# Mutating a nanobody against a DUF6504 protein

The target is a DUF6504 domain-containing protein from Alicyclobacillus.

Target sequence: MTRLVHRPIIVTETMPDTGAPAVFIDRGHKHVVKTVLDRWIESGKWWEGERYRTVYRVMTDTLAIYELELQGGKWTLYRVYD

Starting nanobody, numbered sequentially along the chain: QVQLQESGGGLVQAGGSLRLSCAASGRYEFTNHPGWFRQAPGTEREFVAAIDANNGIRYYADSVKGRFTISIDKAKNTVYLQMNSLKPEDTAVYYCAALRGSHGGGMTIYWGQGTQVTVSS

A model of the two together, with the target as the first chain:
Amino acid sequence: MTRLVHRPIIVTETMPDTGAPAVFIDRGHKHVVKTVLDRWIESGKWWEGERYRTVYRVMTDTLAIYELELQGGKWTLYRVYD
Amino acid sequence: QVQLQESGGGLVQAGGSLRLSCAASGRYEFTNHPGWFRQAPGTEREFVAAIDANNGIRYYADSVKGRFTISIDKAKNTVYLQMNSLKPEDTAVYYCAALRGSHGGGMTIYWGQGTQVTVSS
């Protein structure tokens, strides 16, 4: 089951090789990424000038799964798997 | 490198129909929002249609809504544009666009060579 959240977050650390999120803060809680399960790029409505989004599906040290998006330098929590 | 080949253009009378095809090279699979653009002489290239390759949601320019249908056949690695009720103002070179994301981020748009559509009154 998944829930769309689309909430701003703060990524405090990224992985040096890939830029993938390593640590993020959501609603004041620190989350540590243990595994990047997937990464892809979504173009959006590029014909209207929408910037592409880089999406990371990650698993944290608590085994929670999230989709985190990067668009235009801004990170959001897009989807929660519960 | 993505290579795209459009086909299906030609001369047709107003009110007629054409189906454009855009075949991609065998090692590329359509992702994101492939689409069609067109350009008439003396104008800028304009958006015609796009399709979300994942969920199938379709987008159209207002000028073609209800007359054109974009579709994708992933097994044939081909994007189509069915054009019905054609008008002289649809006369243009039609271009297919495909997208490829890079490993470190970024998005590249690849264009086909174009196929001429001419609609006579």

Every structure here is a computed model, and every statement about binding is a prediction drawn from the modeled interface, not a measurement.

1. The first mutant combines N32->S in the nanobody's CDR1 with A97->Y, G106->D and I109->V in CDR3, and is predicted to be strongly deleterious. In the starting design, our first parent, N32 hydrogen bonds to the backbone of target I41 and S43 and rests against E42 and S43. Binder A97 and I109 pack on target W46, while the G106 backbone hydrogen bonds to target Y52. The mutant cannot be placed reliably on the target, so we cannot tell which mutation is responsible.

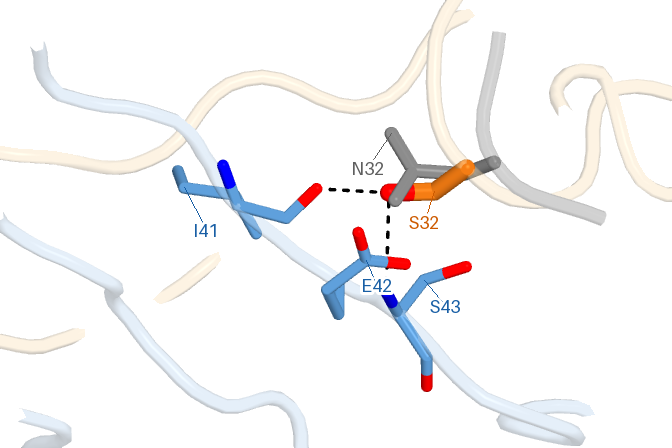
N32->S beside target I41, E42 and S43, with the old side chain in gray, the new one in orange and target residues in blue. These views use one predicted model apiece and draw its polar contacts as dashes; the text counts only contacts that most of the models share.

2. Changing CDR3 with L99->E, G101->S, G106->P and I109->T is expected to reduce affinity sharply. The parent's L99 and I109 lie against target W46, and G101 grazes target I41. The mutant has no dependable binding pose. Polar replacements may suit the tryptophan poorly, and proline restricts a backbone that hydrogen bonds to target Y52, but these effects cannot be separated here.

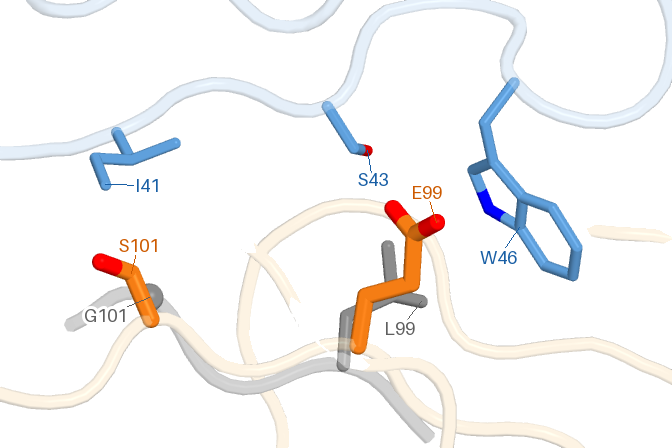
L99->E and G101->S laid onto the parent's pose, with target I41, S43 and W46.

3. Y59->T, alone in CDR2, is predicted to be deleterious. The parent's tyrosine packs against target K45 and W47, offering a broad ring to the lysine's aliphatic stem and the tryptophan's indole. With threonine, the model settles on no convincing complex. The short side chain probably cannot cover the same surface.

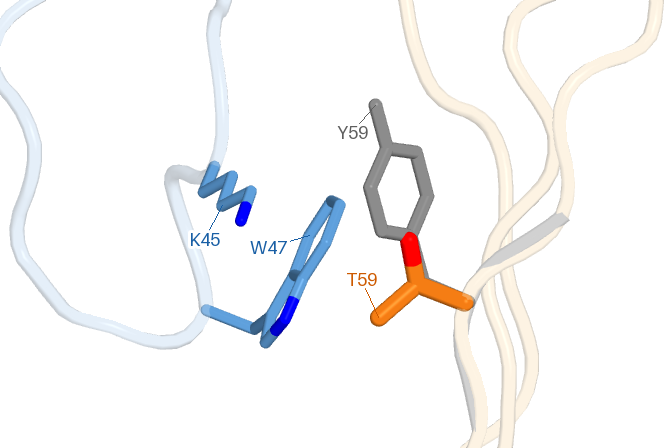
Y59->T laid onto the parent's pose, with target K45 and W47.

4. N32->Y in CDR1 is expected to reduce affinity. Asparagine's small amide can both donate and accept hydrogen bonds, which suits the exposed backbone of target I41 and S43. Tyrosine is much bulkier and holds its polar group farther out. That is a plausible mismatch, though the mutant's pose is too uncertain to confirm it.

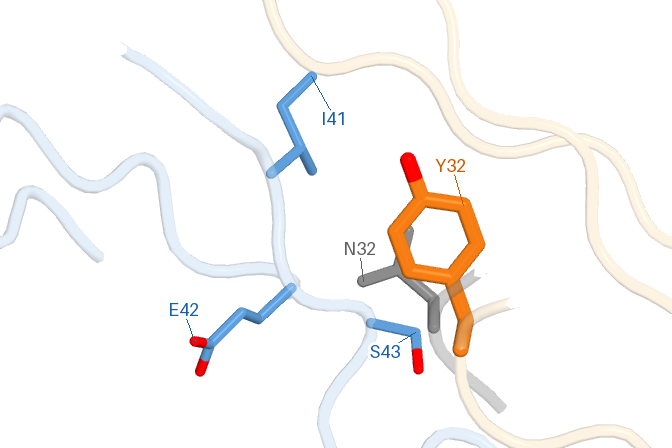
N32->Y with target I41, E42 and S43.

5. At the same position, N32->T is predicted to be strongly deleterious, and it too yields no reliable pose. Threonine is small and polar, so excess bulk cannot be the whole story at this site. The reach and geometry of the amide seem to matter for meeting the target backbone.

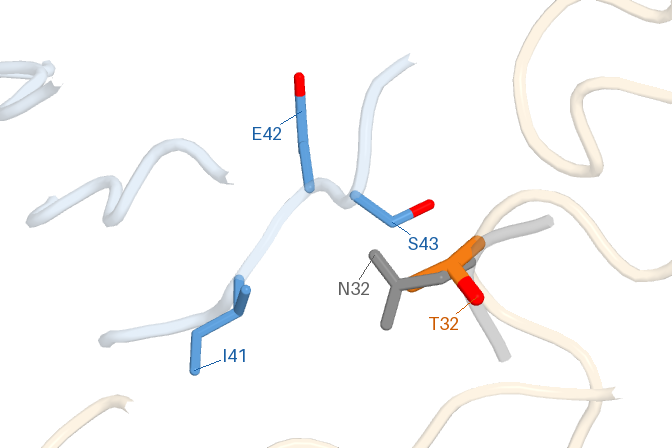
N32->T with target I41, E42 and S43.

6. L99->E by itself is expected to cause a large drop in affinity. This CDR3 leucine packs on target W46, as do binder F37, A97, I109 and W111. No trustworthy complex emerges with glutamate, probably because burying a charge in this hydrophobic cluster is costly. This mutation could be enough to explain mutant 2, though it does not clear the others made there.

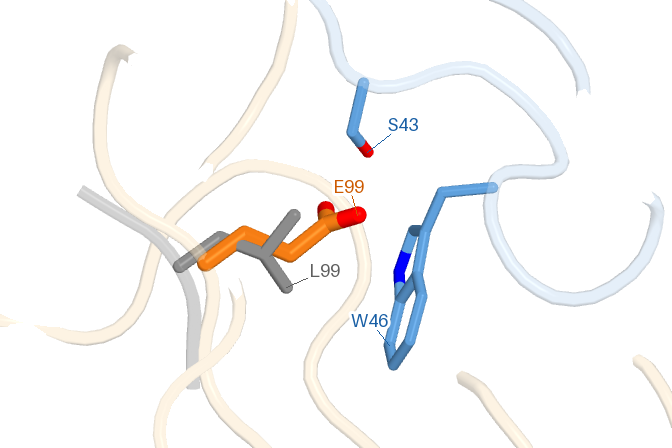
L99->E laid onto the parent's pose, with target S43 and W46.

7. G105->S in CDR3 is predicted to be beneficial. The glycine only brushes target I41 and Y52, the serine makes no steady contact, and the backbone hydrogen bond from binder G106 to target Y52 disappears. The contacts therefore do not explain the gain, although serine may narrow the range of shapes open to a glycine-rich loop. This mutant becomes the parent.

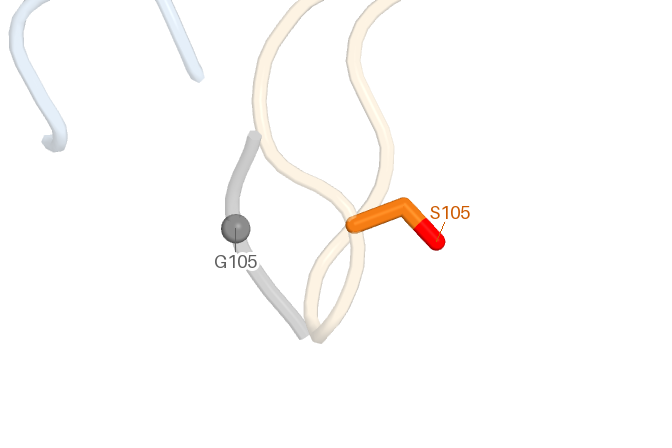
G105->S with the old binder laid onto the new pose and no target residue near enough to draw.

8. The next mutant carries N32->G and H33->R in CDR1, plus L99->V and H103->R in CDR3, and is predicted to be strongly deleterious. The parent's H33 is closely tied to the target, hydrogen bonding to S43, G44 and W46 through side chain or backbone and packing on G44 and W47. Binder N32 bonds to the target S43 backbone, L99 packs on W46, and H103 leans on R39. The mutant cannot be confidently positioned. Arginine may fit the H33 site badly, or be repelled by target R39 when placed at 103, but no single cause stands out.

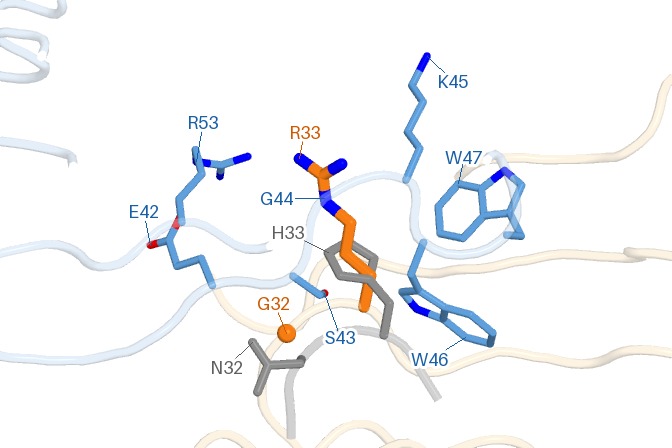
H33->R and N32->G with target E42, S43, G44, K45, W46, W47 and R53.

9. Together, D52->F, N54->R and N55->D in CDR2 and G101->Y in CDR3 are expected to enhance affinity greatly. The old CDR2 residues make no steady contact. Now binder F52 packs on target E42, R54 forms salt bridges with E42 and E67, and D55 pairs with R79 and hydrogen bonds to Y78. Binder Y101 packs on target I41, which the glycine hardly reached. There are apparent costs: R54 sits near the like-charged target R79, binder H103 leaves R39, and M107 leaves I41. Matching charges to this mixed acidic and basic patch likely helps, but the credit belongs to the group. All four mutations pass into the new parent.

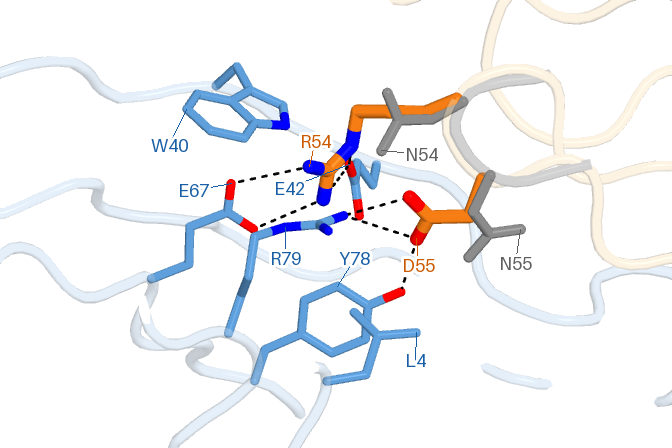
N54->R and N55->D, with the old binder laid onto the new pose, beside target L4, W40, E42, E67, Y78 and R79.

10. N32->Y, now made on this parent, is predicted to be strongly deleterious. This time there is a pose to inspect. The tyrosine packs on target I41, E42 and S43, but the hydrogen bond to the S43 backbone is gone. Next door, binder H33 loses its bonds to the S43 and G44 backbone and its packing on G44. The ring appears to gain surface at the expense of well-placed hydrogen bonds, in keeping with the earlier replacements of N32.

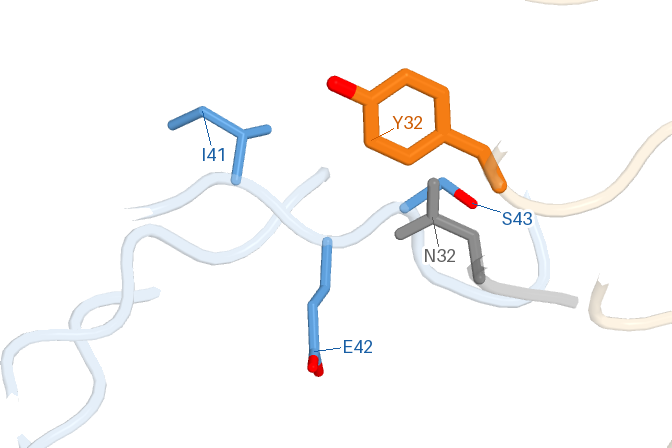
N32->Y in the current parent, with target I41, E42 and S43.

11. D55->Y in CDR2 is expected to reduce affinity substantially. The aspartate's salt bridge to target R79 and hydrogen bond to Y78 give way to a glancing contact with R79. Binder R54 also moves away from R79 and loses its salt bridge to target E67. This suggests that R54 and D55 work as a pair, with the aspartate helping the binder's arginine sit near the target's.

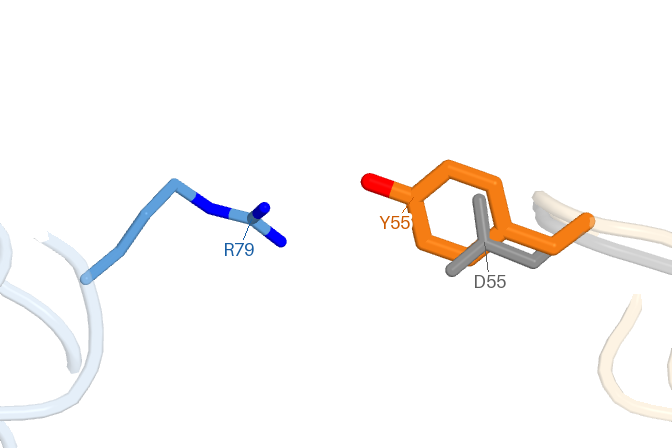
D55->Y beside target R79, with the old binder laid onto the new pose.

12. F52->I, also in CDR2, is predicted to be strongly deleterious. The phenylalanine packs on target E42, whereas the isoleucine contacts W47, and binder R54 picks up packing on E42. Binder H33 loses both its hydrogen bond to target G44 and its packing there, and W111 comes off W46. Being hydrophobic is apparently not enough here; the flat ring may help seat the surrounding interface.

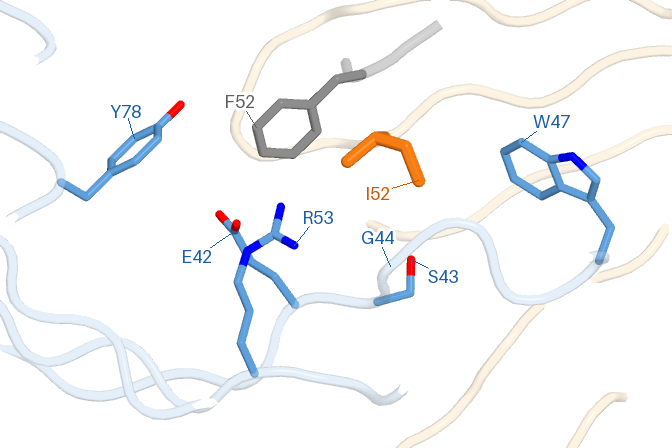
Binder F52->I with target E42, S43, G44, W47, R53 and Y78.

13. Combining R54->N in CDR2 with A97->L, Y101->F and I109->L in CDR3 is expected to reduce affinity sharply. Both new leucines still pack on target W46, and F101 reaches S43 and Y52 as well as I41. Binder M107 trades target S43 for W46. Meanwhile N54 barely reaches target E42, the salt bridges to E42 and E67 vanish, and binder D55 loses its bonds to Y78 and R79. The loss of this charged network is the likeliest cause, though R54->N is not tested alone.

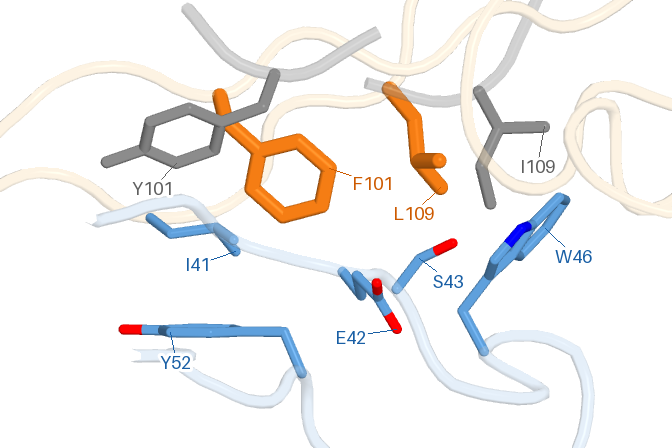
Y101->F and I109->L with target I41, E42, S43, W46 and Y52.

14. M107->G in CDR3 is predicted to be deleterious. Methionine packs on target S43 and Y52, and glycine holds no steady contact. Binder L99 and Y101 now touch target S43 and D55 touches L4, while W111 loses W46. The added contacts seem not to make up for the missing side chain.

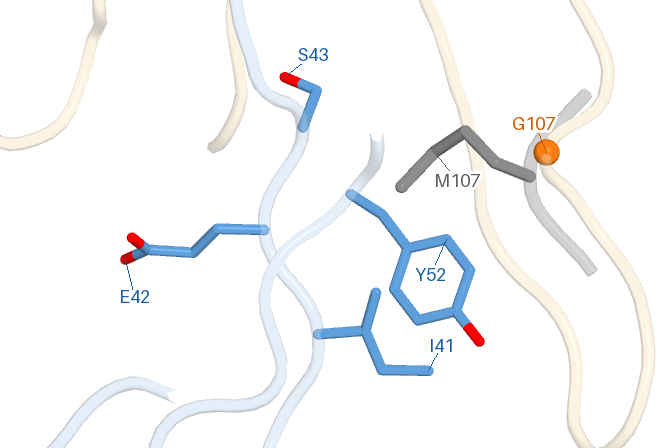
M107->G with target I41, E42, S43 and Y52.

15. M107->Q is also expected to reduce affinity. Glutamine is about as long as methionine, yet it leaves target S43 and Y52 and only skims W46, while binder Y101 again picks up S43. Taken with the glycine result, this suggests the site needs nonpolar character as well as length.

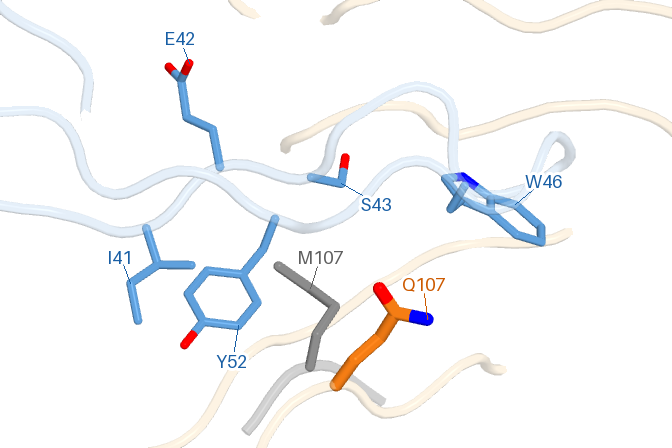
M107->Q with target I41, E42, S43, W46 and Y52.

16. G56->Y in CDR2 is predicted to be beneficial. Neither residue makes steady contact with the target, so the contacts offer no explanation. An effect on the loop carrying binder R54 and D55 is possible but speculative. The tyrosine is carried forward in the new parent.

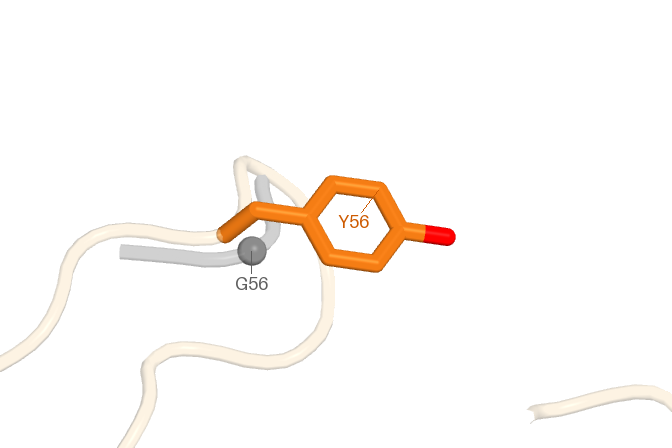
G56->Y, with no target residue near enough to draw.

17. A mutant with H33->S in CDR1, I57->M and Y59->I in CDR2, and Y101->W in CDR3 is predicted to be strongly deleterious. Serine still hydrogen bonds to target S43, G44 and W46, but lacks the histidine's packing on S43, G44 and W47. Binder I59 keeps contact with target K45 and W47, W101 stays on I41 and Y52, and M57 gives up a faint touch on L4 and Y78. Elsewhere, binder F52 shifts from target E42 to G44, R54 gains packing on E42 as M107 loses it, and D55 loses its salt bridge to R79. The missing histidine ring and broken salt bridge are plausible causes, but no one mutation can be blamed.

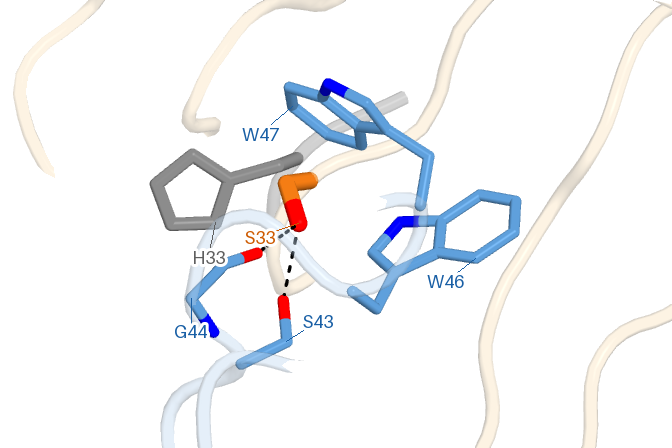
H33->S with target S43, G44, W46 and W47.

18. A50->L in CDR2 is expected to reduce affinity greatly. The alanine packs on target W47, which also contacts binder H33, F37, F47 and Y59. With leucine, the model finds no credible placement. The larger side chain probably takes up room that the tryptophan needs.

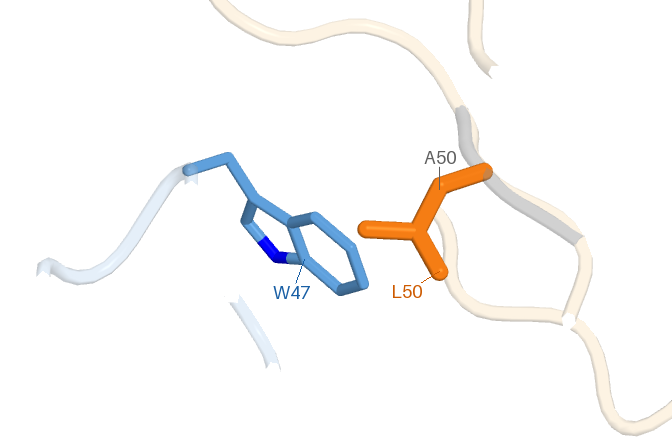
A50->L laid onto the parent's pose, with target W47.

The best design overall is mutant 16, which carries D52->F, N54->R, N55->D, G56->Y, G101->Y and G105->S. It has a confidently modeled interface and is predicted to bind far better than the starting nanobody.

Final sequence: QVQLQESGGGLVQAGGSLRLSCAASGRYEFTNHPGWFRQAPGTEREFVAAIFARDYIRYYADSVKGRFTISIDKAKNTVYLQMNSLKPEDTAVYYCAALRYSHGSGMTIYWGQGTQVTVSS

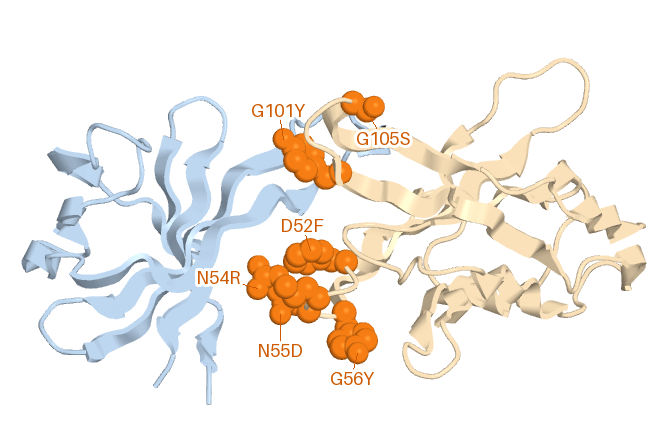
The final complex, with the target in pale blue, the binder in pale orange and side chains that differ from the start as orange spheres.

So what does this target want? The predictions favor a snug, largely hydrophobic seat for its loop-flanking tryptophans. Target W46 rests on binder F37, A97, L99, I109 and W111, and target W47 on H33, F37, F47, A50 and Y59. Here the models prefer a small residue at binder position 50, an uncharged, nonpolar one at 99 and a broad side chain such as tyrosine at 59.

Along target I41 to G44, they favor precise hydrogen bonding from binder N32 and H33, with phenylalanine at 52 and methionine at 107 packing nearby. Target E42, E67, Y78 and R79 appear best served by the opposite charges of binder R54 and D55. Binder Y101 covers target I41 and Y52, although its own contribution is never isolated. S105 and Y56 are each predicted to help for reasons the contacts do not reveal.

The predictions argue against replacing the amide at binder position 32, crowding position 50, burying a charge at 99, swapping the ring at 52 for a branched chain, stripping the nonpolar side chain from 107, or breaking up the charge pair at 54 and 55.